A minibinder against a bacterial AbiEii/AbiGii toxin family nucleotidyl transferase

The target sequence: MNLSRNIPASVRQRLLNRAKIERRPFNEFPTILDFPAPHLLCYSRESSIAEKFEAMAKLGILNSRMKDFYDIWLLSRLYDFDGKTLNEAIQMTFERRGRKLSPKIEAFTESFMDAKQTQWIAFWKRLQQQHVPASFKEIAIMVDSFISPIISDLFSENLISKKWSAPGPWTEANKSNPKE

The starting binder, 68 residues long: SNEVLVVMTKEDGSKEPALISILDENGELKNFEGIVDSAIEYFWDEILEEDVDFTIIYETEESFAALQ

Predicted starting complex, target first:
């Protein structure tokens, strides 16, 4: 019941009345013809992360999309990822949008983290989710630890062979069985 | 497993997904209204700019029970 903001009750009620509920996956899941654009061919966690990361790169210091940081943080805590698959999703998204990947990500700089703490607190209070850090720096460092190693491998021309076991960190995929 | 996917559809037909927890701050299951309220908080800026619609996509019987 605790919306932290003044939204008109009529707007809330309209959203409640119009919301649709669908099962996934099943035969009744919408077909490709019901969704625009190729990025809807696969409503994957990797594609969602890639879109949100591209928005971070696009907007730089102007970025006010605190929900994107939260969503990537949440996905990285809850799900396992294959580094190659995630990197492919990122590359496809940047190519489709005509954006060049950079080894330096403004959103992961200390100055960005300091600048966004007030916006993060406002979002965090509205969201009221369990176990979400109140510190934006903490969120951004975790997101950085999830994204940056995959990007770094591309710029060093390394083969991407990492696996993410939630809540991290990335580990190298074991292609031989050396004792460690 | 403890999430639903909420797809927000804008007036021009474009769509944006969000992953919304079915558990509240106490670890209890949200209800349908709680999930929609979380989606409202997530998509706050978009809701202020234009009329939107939500589609809630679930995977498990636990998340379906939350939607009832």
């Amino acid at each position: 019941m605790n919306l932290s903001r003044n939204i008109p009750a009529s707007v809330r009620q309209r959203l409640l009345n119009r919301a649709k509920i669908e099962r996934r996956p099943f035969n009744e899941f919408p077909t490709i013809l019901d969704f625009p654009a190729p990025h809807l061919l696969c409503y994957s966690r990797e594609s969602s992360i890639a879109e949100k990361f591209e928005a971070m790169a696009k907007l730089g210091i102007l970025n006010s999309r605190m929900k994107d940081f939260y969503d990537i943080w949440l996905l990285s805590r809850l799900y396992d990822f294959d580094g190659k698959t995630l990197n492919e999703a990122i590359q496809m998204t940047f190519e489709r949008r005509g954006r060049k990947l950079s080894p330096k990500i403004e959103a992961f700089t200390e100055s960005f983290m300091d600048a966004k703490q007030t916006q993060w607190i406002a979002f965090w209070k509205r969201l009221q989710q369990q176990h979400v850090p109140a510190s934006f720096k903490e969120i951004a460092i975790m997101v950085d630890s999830f994204i940056s190693p995959i990007i770094s491998d591309l710029f060093s021309e390394n083969l991407i062979s990492k696996k993410w076991s939630a809540p991290g960190p990335w580990t190298e995929a074991n292609k031989s069985n050396p004792k460690e | 497993s403890n999430e639903v996917l909420v797809v927000m559809t804008k007036e021009d037909g474009s769509k944006e997904p969000a992953l919304i927890s079915i558990l509240d701050e106490n670890g209890e299951l949200k209800n349908f209204e709680g999930i929609v309220d979380s989606a409202i908080e997530y998509f706050w800026d978009e809701i202020l700019e234009e009329d939107v619609d939500f589609t809630i996509i679930y995977e498990t019987e636990e998340s379906f029970a939350a939607l009832q």

The site combines a basic rim with hydrophobic patches. In the starting model, the binder's first helix lies against target R12, L15 and L16, and reaches target K52, R65, K67 and R126. The binder's third strand pairs, backbone to backbone, with the target strand running from K20 to R23. Its first two strands touch target Y43, L75 and L78.

All the structures and binding effects we discuss come from a prediction model, and none from a laboratory measurement. Each design is made from the best one so far, the incumbent, and compared with it. Mutations always refer to the binder.

Design 1. With D51->E, the modelled interface improves. In the starting binder, this loop aspartate forms salt bridges with target R14 and R18. The glutamate gives up R18, but keeps the bridge to R14 and also packs against it. Nearby, the backbone of binder V52 gains a hydrogen bond to that arginine and binder D53 gains a salt bridge to it, while binder I47 loses contact with target L15. The extra methylene probably lets the loop settle around the arginine while keeping its negative charge. This design becomes the incumbent.

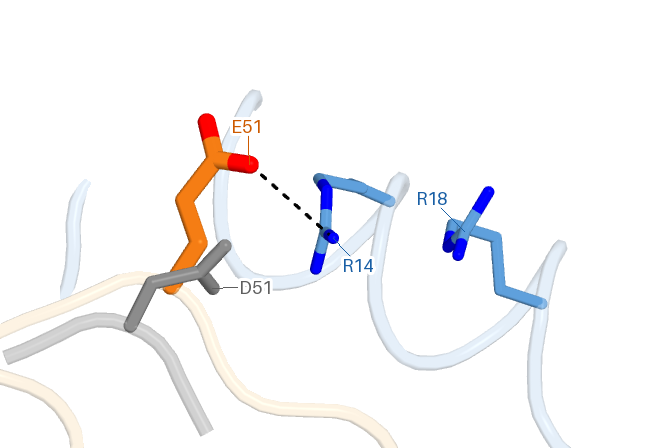
D51->E beside target R14 and R18, with the old side chain in gray, the new one in orange and the target's residues in blue. Dashes in these pictures mark polar contacts in a single prediction; the text follows the consensus of the predictions, so the two can differ.

Design 2. E16->D + P17->G + E46->Y is inferior by the score. In the incumbent, E16 on the second strand and E46 on the first helix both form salt bridges with target K67, and P17 rests on target I32. Now the binder shifts: D16 only grazes target L41, G17 makes a backbone hydrogen bond with it, and Y46 finds no lasting partner. Binder E41 gains contact with target S4, but binder L19 leaves target L75. Losing the acidic contacts to the lysine is a plausible cost, though we cannot separate the mutations. The incumbent stays.

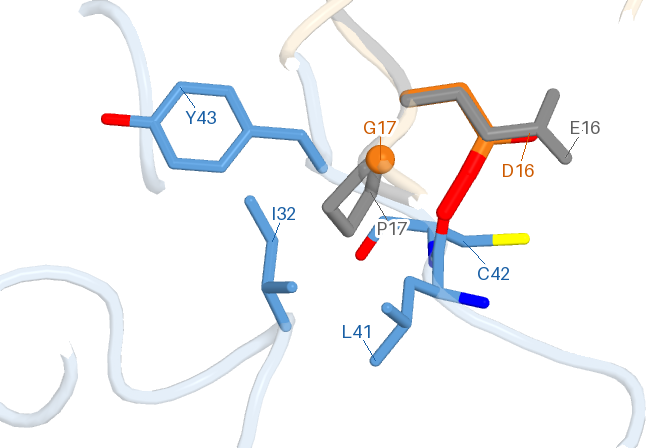
E16->D and P17->G near target I32, L41, C42 and Y43, with the old binder superimposed on the new pose.

Design 3. With S14->L + F43->D + T55->E, the modelled interface deteriorates sharply. The model cannot place this binder with confidence, so we have only the old contacts to reason from. S14, on the second strand, has no steady partner, and F43, on the first helix, just brushes target K67. T55, on the third strand, lies against target K20 and E22. A glutamate there might be repelled by target E22, and an aspartate in place of F43 might unsettle the binder's own fold, but neither idea is tested alone.

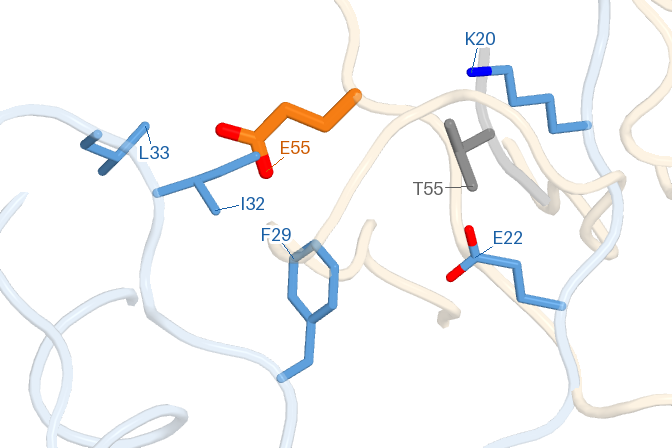
T55->E with target K20, E22, F29, I32 and L33, the variant overlaid on the earlier design's pose.

Design 4. The single mutation E41->L is far inferior by the score. E41, on the first helix, packs against target R126 and forms a salt bridge with it. Leucine offers a greasy surface but no charge, and the binder no longer has a dependable pose. Since nothing else changes, we can pin the loss on this position and infer that the charge pair helps to hold the helix in place.

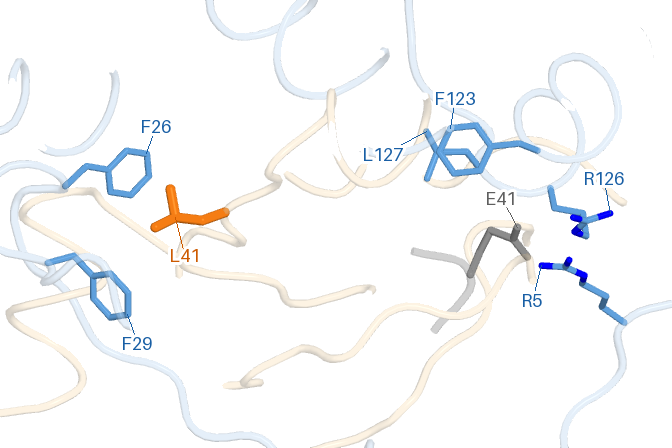
E41->L among target R5, F26, F29, F123, R126 and L127, superimposed on the earlier design's pose.

Design 5. Under W44->L, the modelled interface deteriorates badly. The tryptophan, also on the first helix, covers target R5, N6 and I7, near the start of that chain. With leucine, the prediction settles on no reliable arrangement. The smaller side chain may supply too little packing for the way this incumbent sits on the target. We keep design 1.

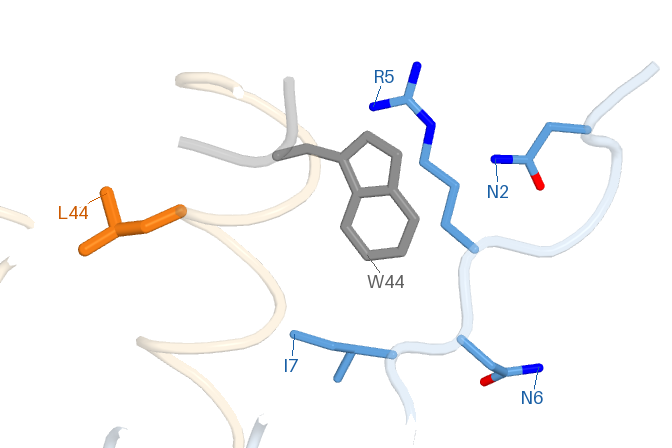
W44->L next to target N2, R5, N6 and I7, overlaid on the earlier design's pose.

Design 6. P17->I + F32->A + I57->V comes out inferior by the score. In the incumbent, P17 touches target I32; F32, on the first helix, lies across target L16, A19 and I21; and I57, on the third strand, meets target R24, F26 and F29. The variant's placement is uncertain. Trimming F32 and I57 removes hydrophobic surface, which could account for the decline, although the mutation at position 17 may also contribute.

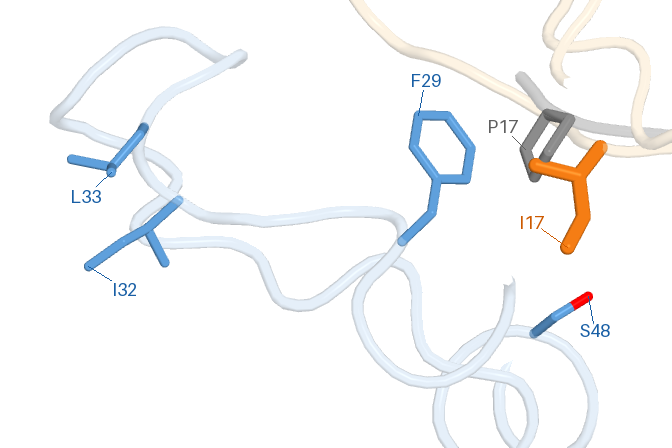
P17->I in the neighbourhood of target F29, I32, L33 and S48.

Design 7. Y42->D makes the modelled interface deteriorate. This tyrosine on the first helix packs against target K67, Y70 and D71, and hydrogen bonds to D71. Aspartate leaves the model unsure where the binder belongs. An acid might seem a good match for the lysine, but it removes the ring and would bring a negative charge near target D71. The pocket appears to prefer an aromatic side chain with a polar tip.

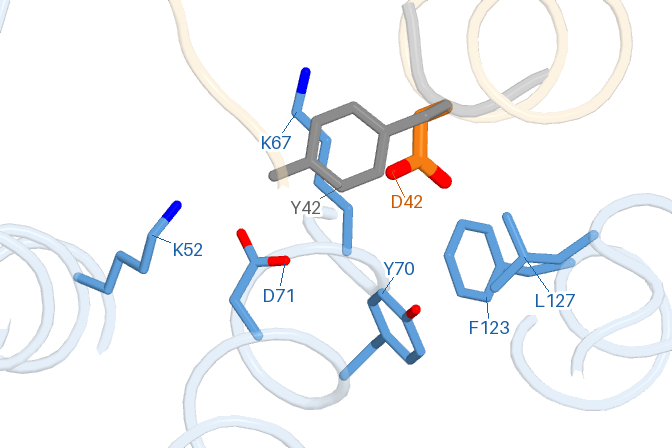
Y42->D with target K52, K67, Y70, D71, F123 and L127, placed on the earlier design's pose.

Design 8. By the score, L19->R is inferior. The leucine, on the second strand, sits against target F26, L74 and L75. The arginine makes no persistent contact, and the binder moves: its L5 leaves target F29, while its I47 regains target L15. The likely explanation is that a charged group is poorly suited to this hydrophobic patch. Design 1 remains the incumbent.

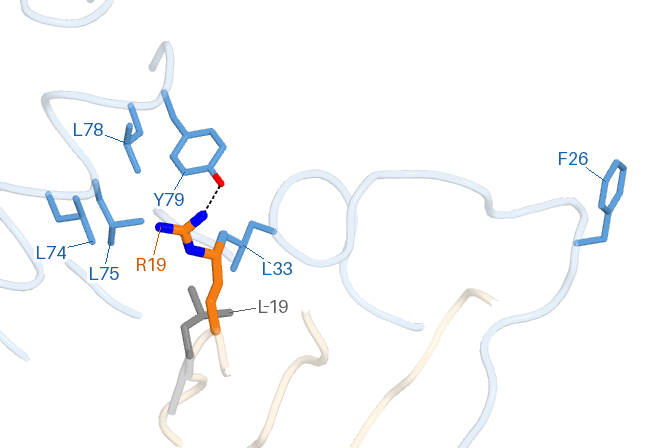
L19->R alongside target F26, L33, L74, L75, L78 and Y79.

Design 9. With E3->F + P17->Q + L19->Y, the modelled interface improves greatly. On the first strand, E3 touches only target L78, whereas F3 covers both L74 and L78. Position 17 leaves target I32, and the glutamine packs on target Y43 and S48, with a backbone hydrogen bond to target K52. Y19 keeps just target L75 from the leucine's patch. The whole pose shifts, bringing binder V7 onto target Y43 and adding hydrogen bonds from binder S1 to target Y79 and between binder E41 and target R126, the latter through backbone. Binder L5 loses target F26 and F29, and binder W44 loses target R5. Aromatic rings against a leucine patch make chemical sense, but the credit belongs to the set. All three mutations pass into the new incumbent.

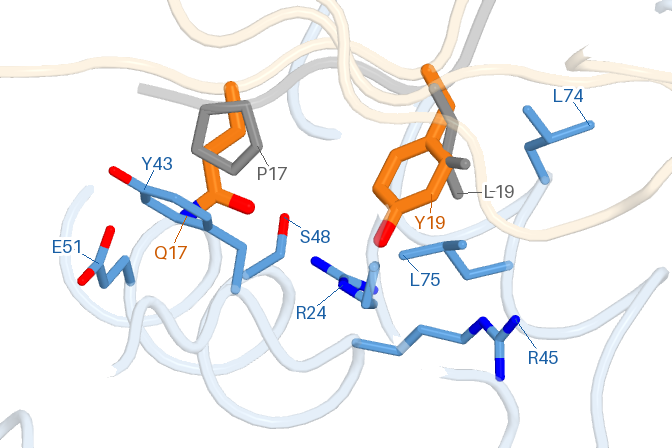
L19->Y and P17->Q with target R24, Y43, R45, S48, E51, L74 and L75.

Design 10. K10->R + W44->L + I57->L is superior by the score. Position 10, on the first strand, has no steady target contact with either residue. W44 lies on target L3 and I7 in the incumbent, and L44 instead meets target N6 and R126. At position 57, leucine keeps target R24 and trades target Y43 for E22 and L40. The hydrogen bond from binder S1 to target Y79 goes, as does a salt bridge from binder E59 to target R45. Notice that W44->L, so costly in design 5, is accommodated here. The shifted pose or the accompanying mutations may make the difference, and we cannot say that L44 helps in itself. This is now the incumbent.

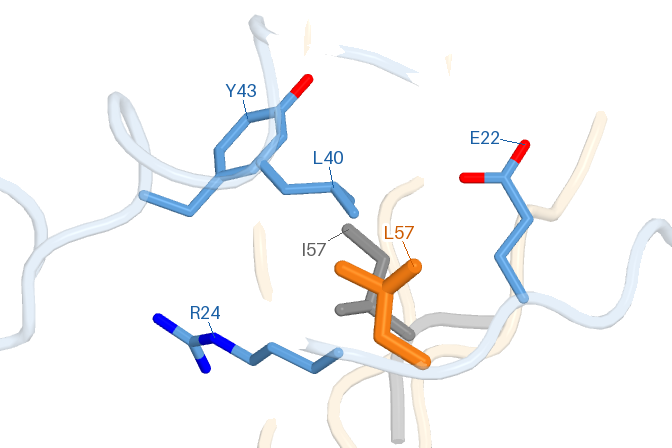
I57->L against target E22, R24, L40 and Y43.

Design 11. I22->V + E41->L + F64->E is far inferior by the score. Neither I22, in a loop, nor F64, on the second helix, holds on to the target. E41 now engages target R126 through packing, a salt bridge and a backbone hydrogen bond. The variant has no convincing docked position. Given design 4, the loss of this acid is the leading suspect, though the other mutations could disturb the binder's fold.

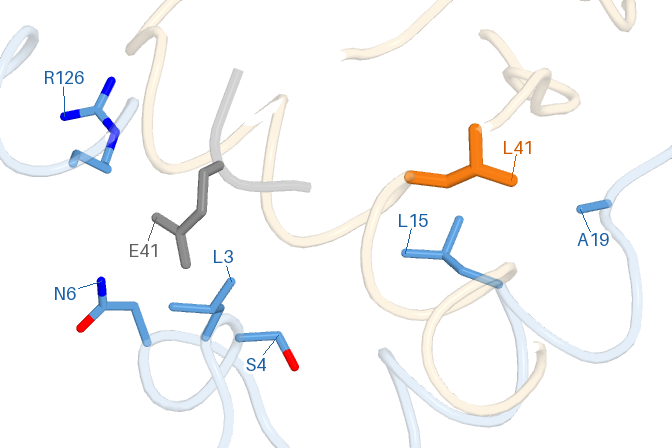
E41->L near target L3, S4, N6, L15, A19 and R126, laid over the earlier design's pose.

Design 12. The modelled interface deteriorates steeply with F3->R + Q17->Y + E25->A. Where F3 covers target L74 and L78, arginine finds no stable contact. Position 17 moves from target Y43 to F29, and the loop at position 25 loses its backbone hydrogen bond to target Q130. As the pose shifts, binder E41 loses its packing and backbone hydrogen bond with target R126, and binder Y42 stops packing on target D71. As in design 8, an arginine fails to engage the leucine patch, but here it is only one possible cause.

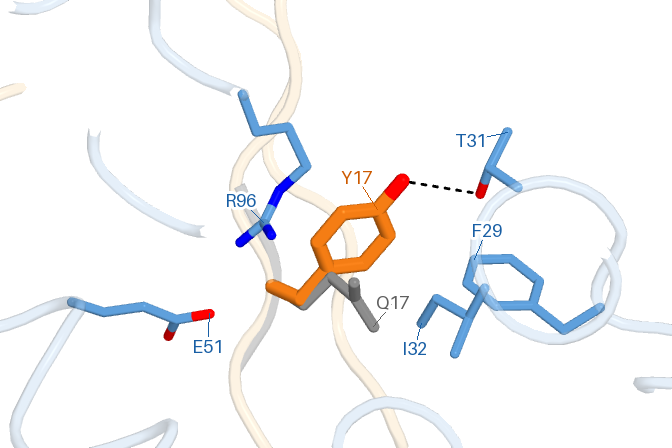
Q17->Y with target F29, T31, I32, E51 and R96, the old binder superimposed on the new pose.

Design 13. For E41->N + F43->D + V52->M, the modelled interface deteriorates severely, and no trustworthy pose emerges. Asparagine is polar, but cannot reproduce the salt bridge from E41 to target R126. F43 has only a glancing contact with target K67, and V52 bonds to target R14 through its backbone, which methionine could in principle do too. The missing charge fits what we have seen at position 41, although F43->D also appears in design 3 and may share the blame.

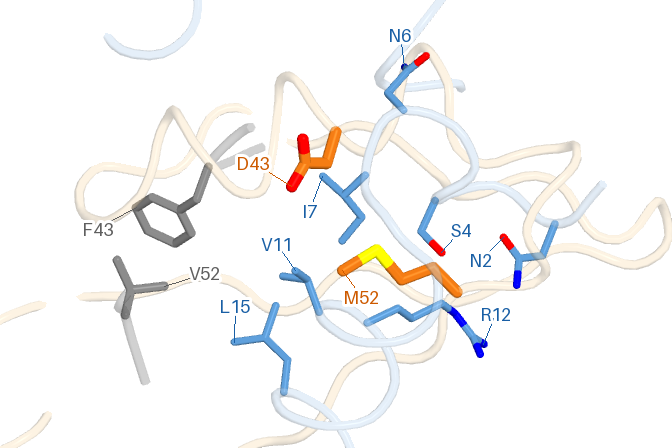
V52->M and F43->D with target N2, S4, N6, I7, V11, R12 and L15, overlaid on the earlier design's pose.

Design 14. By the score, F3->A + Y19->N + E33->D is markedly inferior. The first two mutations remove the rings that cover target L74, L75 and L78. The third shortens an acid on the first helix that bridges to target R12 and packs on target L16. The model gives no assured placement. Stripping the cover from the leucine patch is a reasonable explanation, but the shorter reach at position 33 could matter as well.

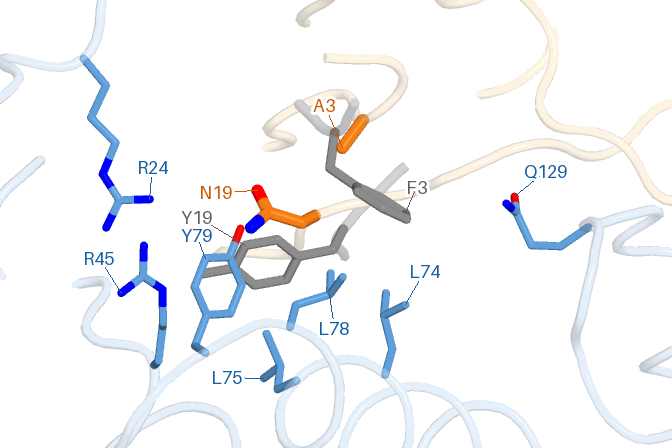
Y19->N and F3->A with target R24, R45, L74, L75, L78, Y79 and Q129, set on the earlier design's pose.

Design 15. We see E41->L alone again, now on design 10, and the modelled interface deteriorates heavily. The glutamate's salt bridge to target R126 is no longer possible, and the binder's position becomes uncertain. The aromatic contacts acquired since design 4 do not compensate. The same result in different backgrounds strengthens the inference that this position needs its negative charge.

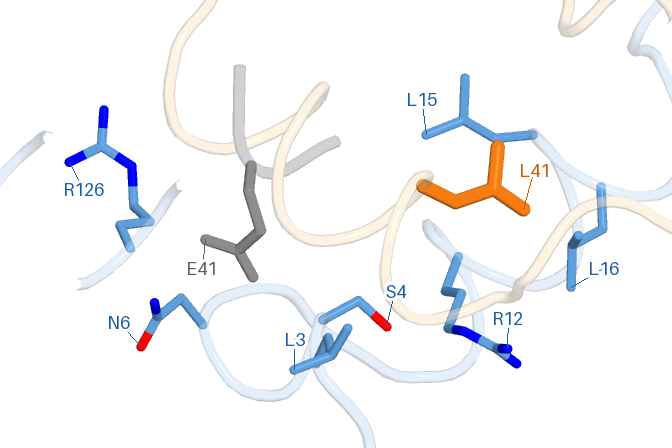
E41->L among target L3, S4, N6, R12, L15, L16 and R126, superimposed on the earlier design's pose.

Design 16. N26->P + F43->Y + L57->I proves far inferior by the score, and the variant cannot be placed reliably. In the incumbent, loop residue N26 scarcely reaches target Q130, F43 skims target K67, and L57 packs on target E22, R24 and L40. These contacts do not explain so large a drop, especially as design 9 accommodates isoleucine at 57. Proline may strain the loop, or the added hydroxyl at 43 may fit poorly within the binder. The incumbent stands.

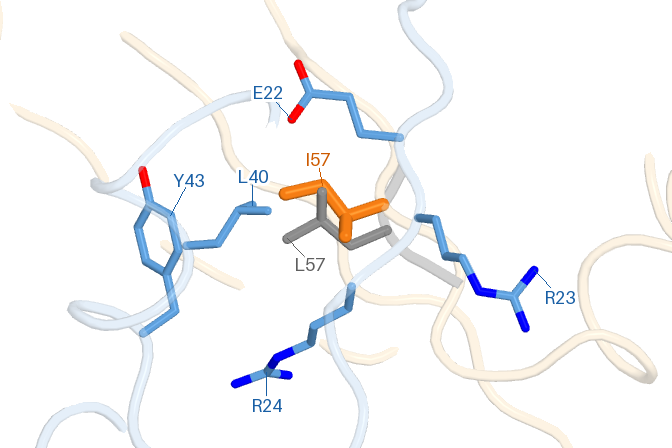
L57->I beside target E22, R23, R24, L40 and Y43, laid over the earlier design's pose.

The best overall is design 10, which carries E3->F + K10->R + P17->Q + L19->Y + W44->L + D51->E + I57->L. It is far superior to the starting binder by the score, and its interface is predicted with confidence.

Its sequence: SNFVLVVMTREDGSKEQAYISILDENGELKNFEGIVDSAIEYFLDEILEEEVDFTILYETEESFAALQ

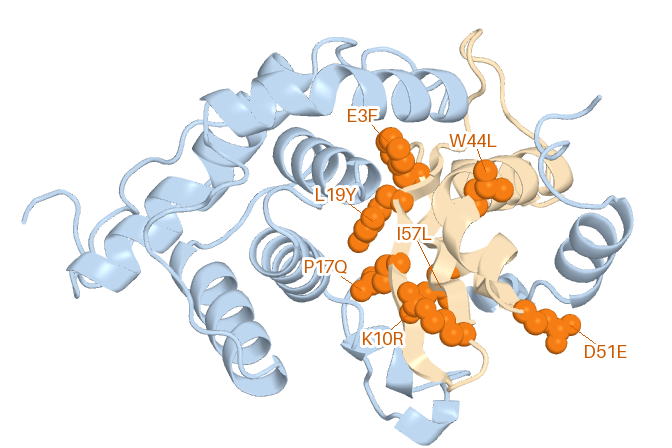
The whole final complex, with the target in pale blue, the binder in pale orange and the side chains that differ from the start as orange spheres.

So what does this target want? The predictions favor acids facing its basic rim. The clearest cases, from single mutations, are binder E41 at target R126 and glutamate over aspartate at binder position 51, facing target R14. The best model also pairs binder E33 and D37 with target R12, binder E16 and E46 with target R65 and K67, binder D53 with target R18, and binder E59 with target R24.

Between these charges, the predictions favor hydrophobic and aromatic packing. Binder Y42 fits against target K67 and D71 and hydrogen bonds to target K52 and D71. Binder F3 and Y19 cover target L74, L75 and L78, and binder V7 and Q17 meet target Y43, though these contacts arrive as a group. Binder F32, V36, I40 and I47 line the target surface around L15 and L16. The binder's third strand, through F54, I56 and Y58, pairs with the target backbone from K20 to R24, with binder L57 packed alongside.

The predictions argue against removing the charge at binder position 41, putting aspartate at 42, or presenting arginine to the leucine patch. Shrinking the aromatics at 3, 19 or 32 and replacing F43 also look risky, though each is tried only in combination. At position 44, whether they accept leucine in place of tryptophan depends on the rest of the binder.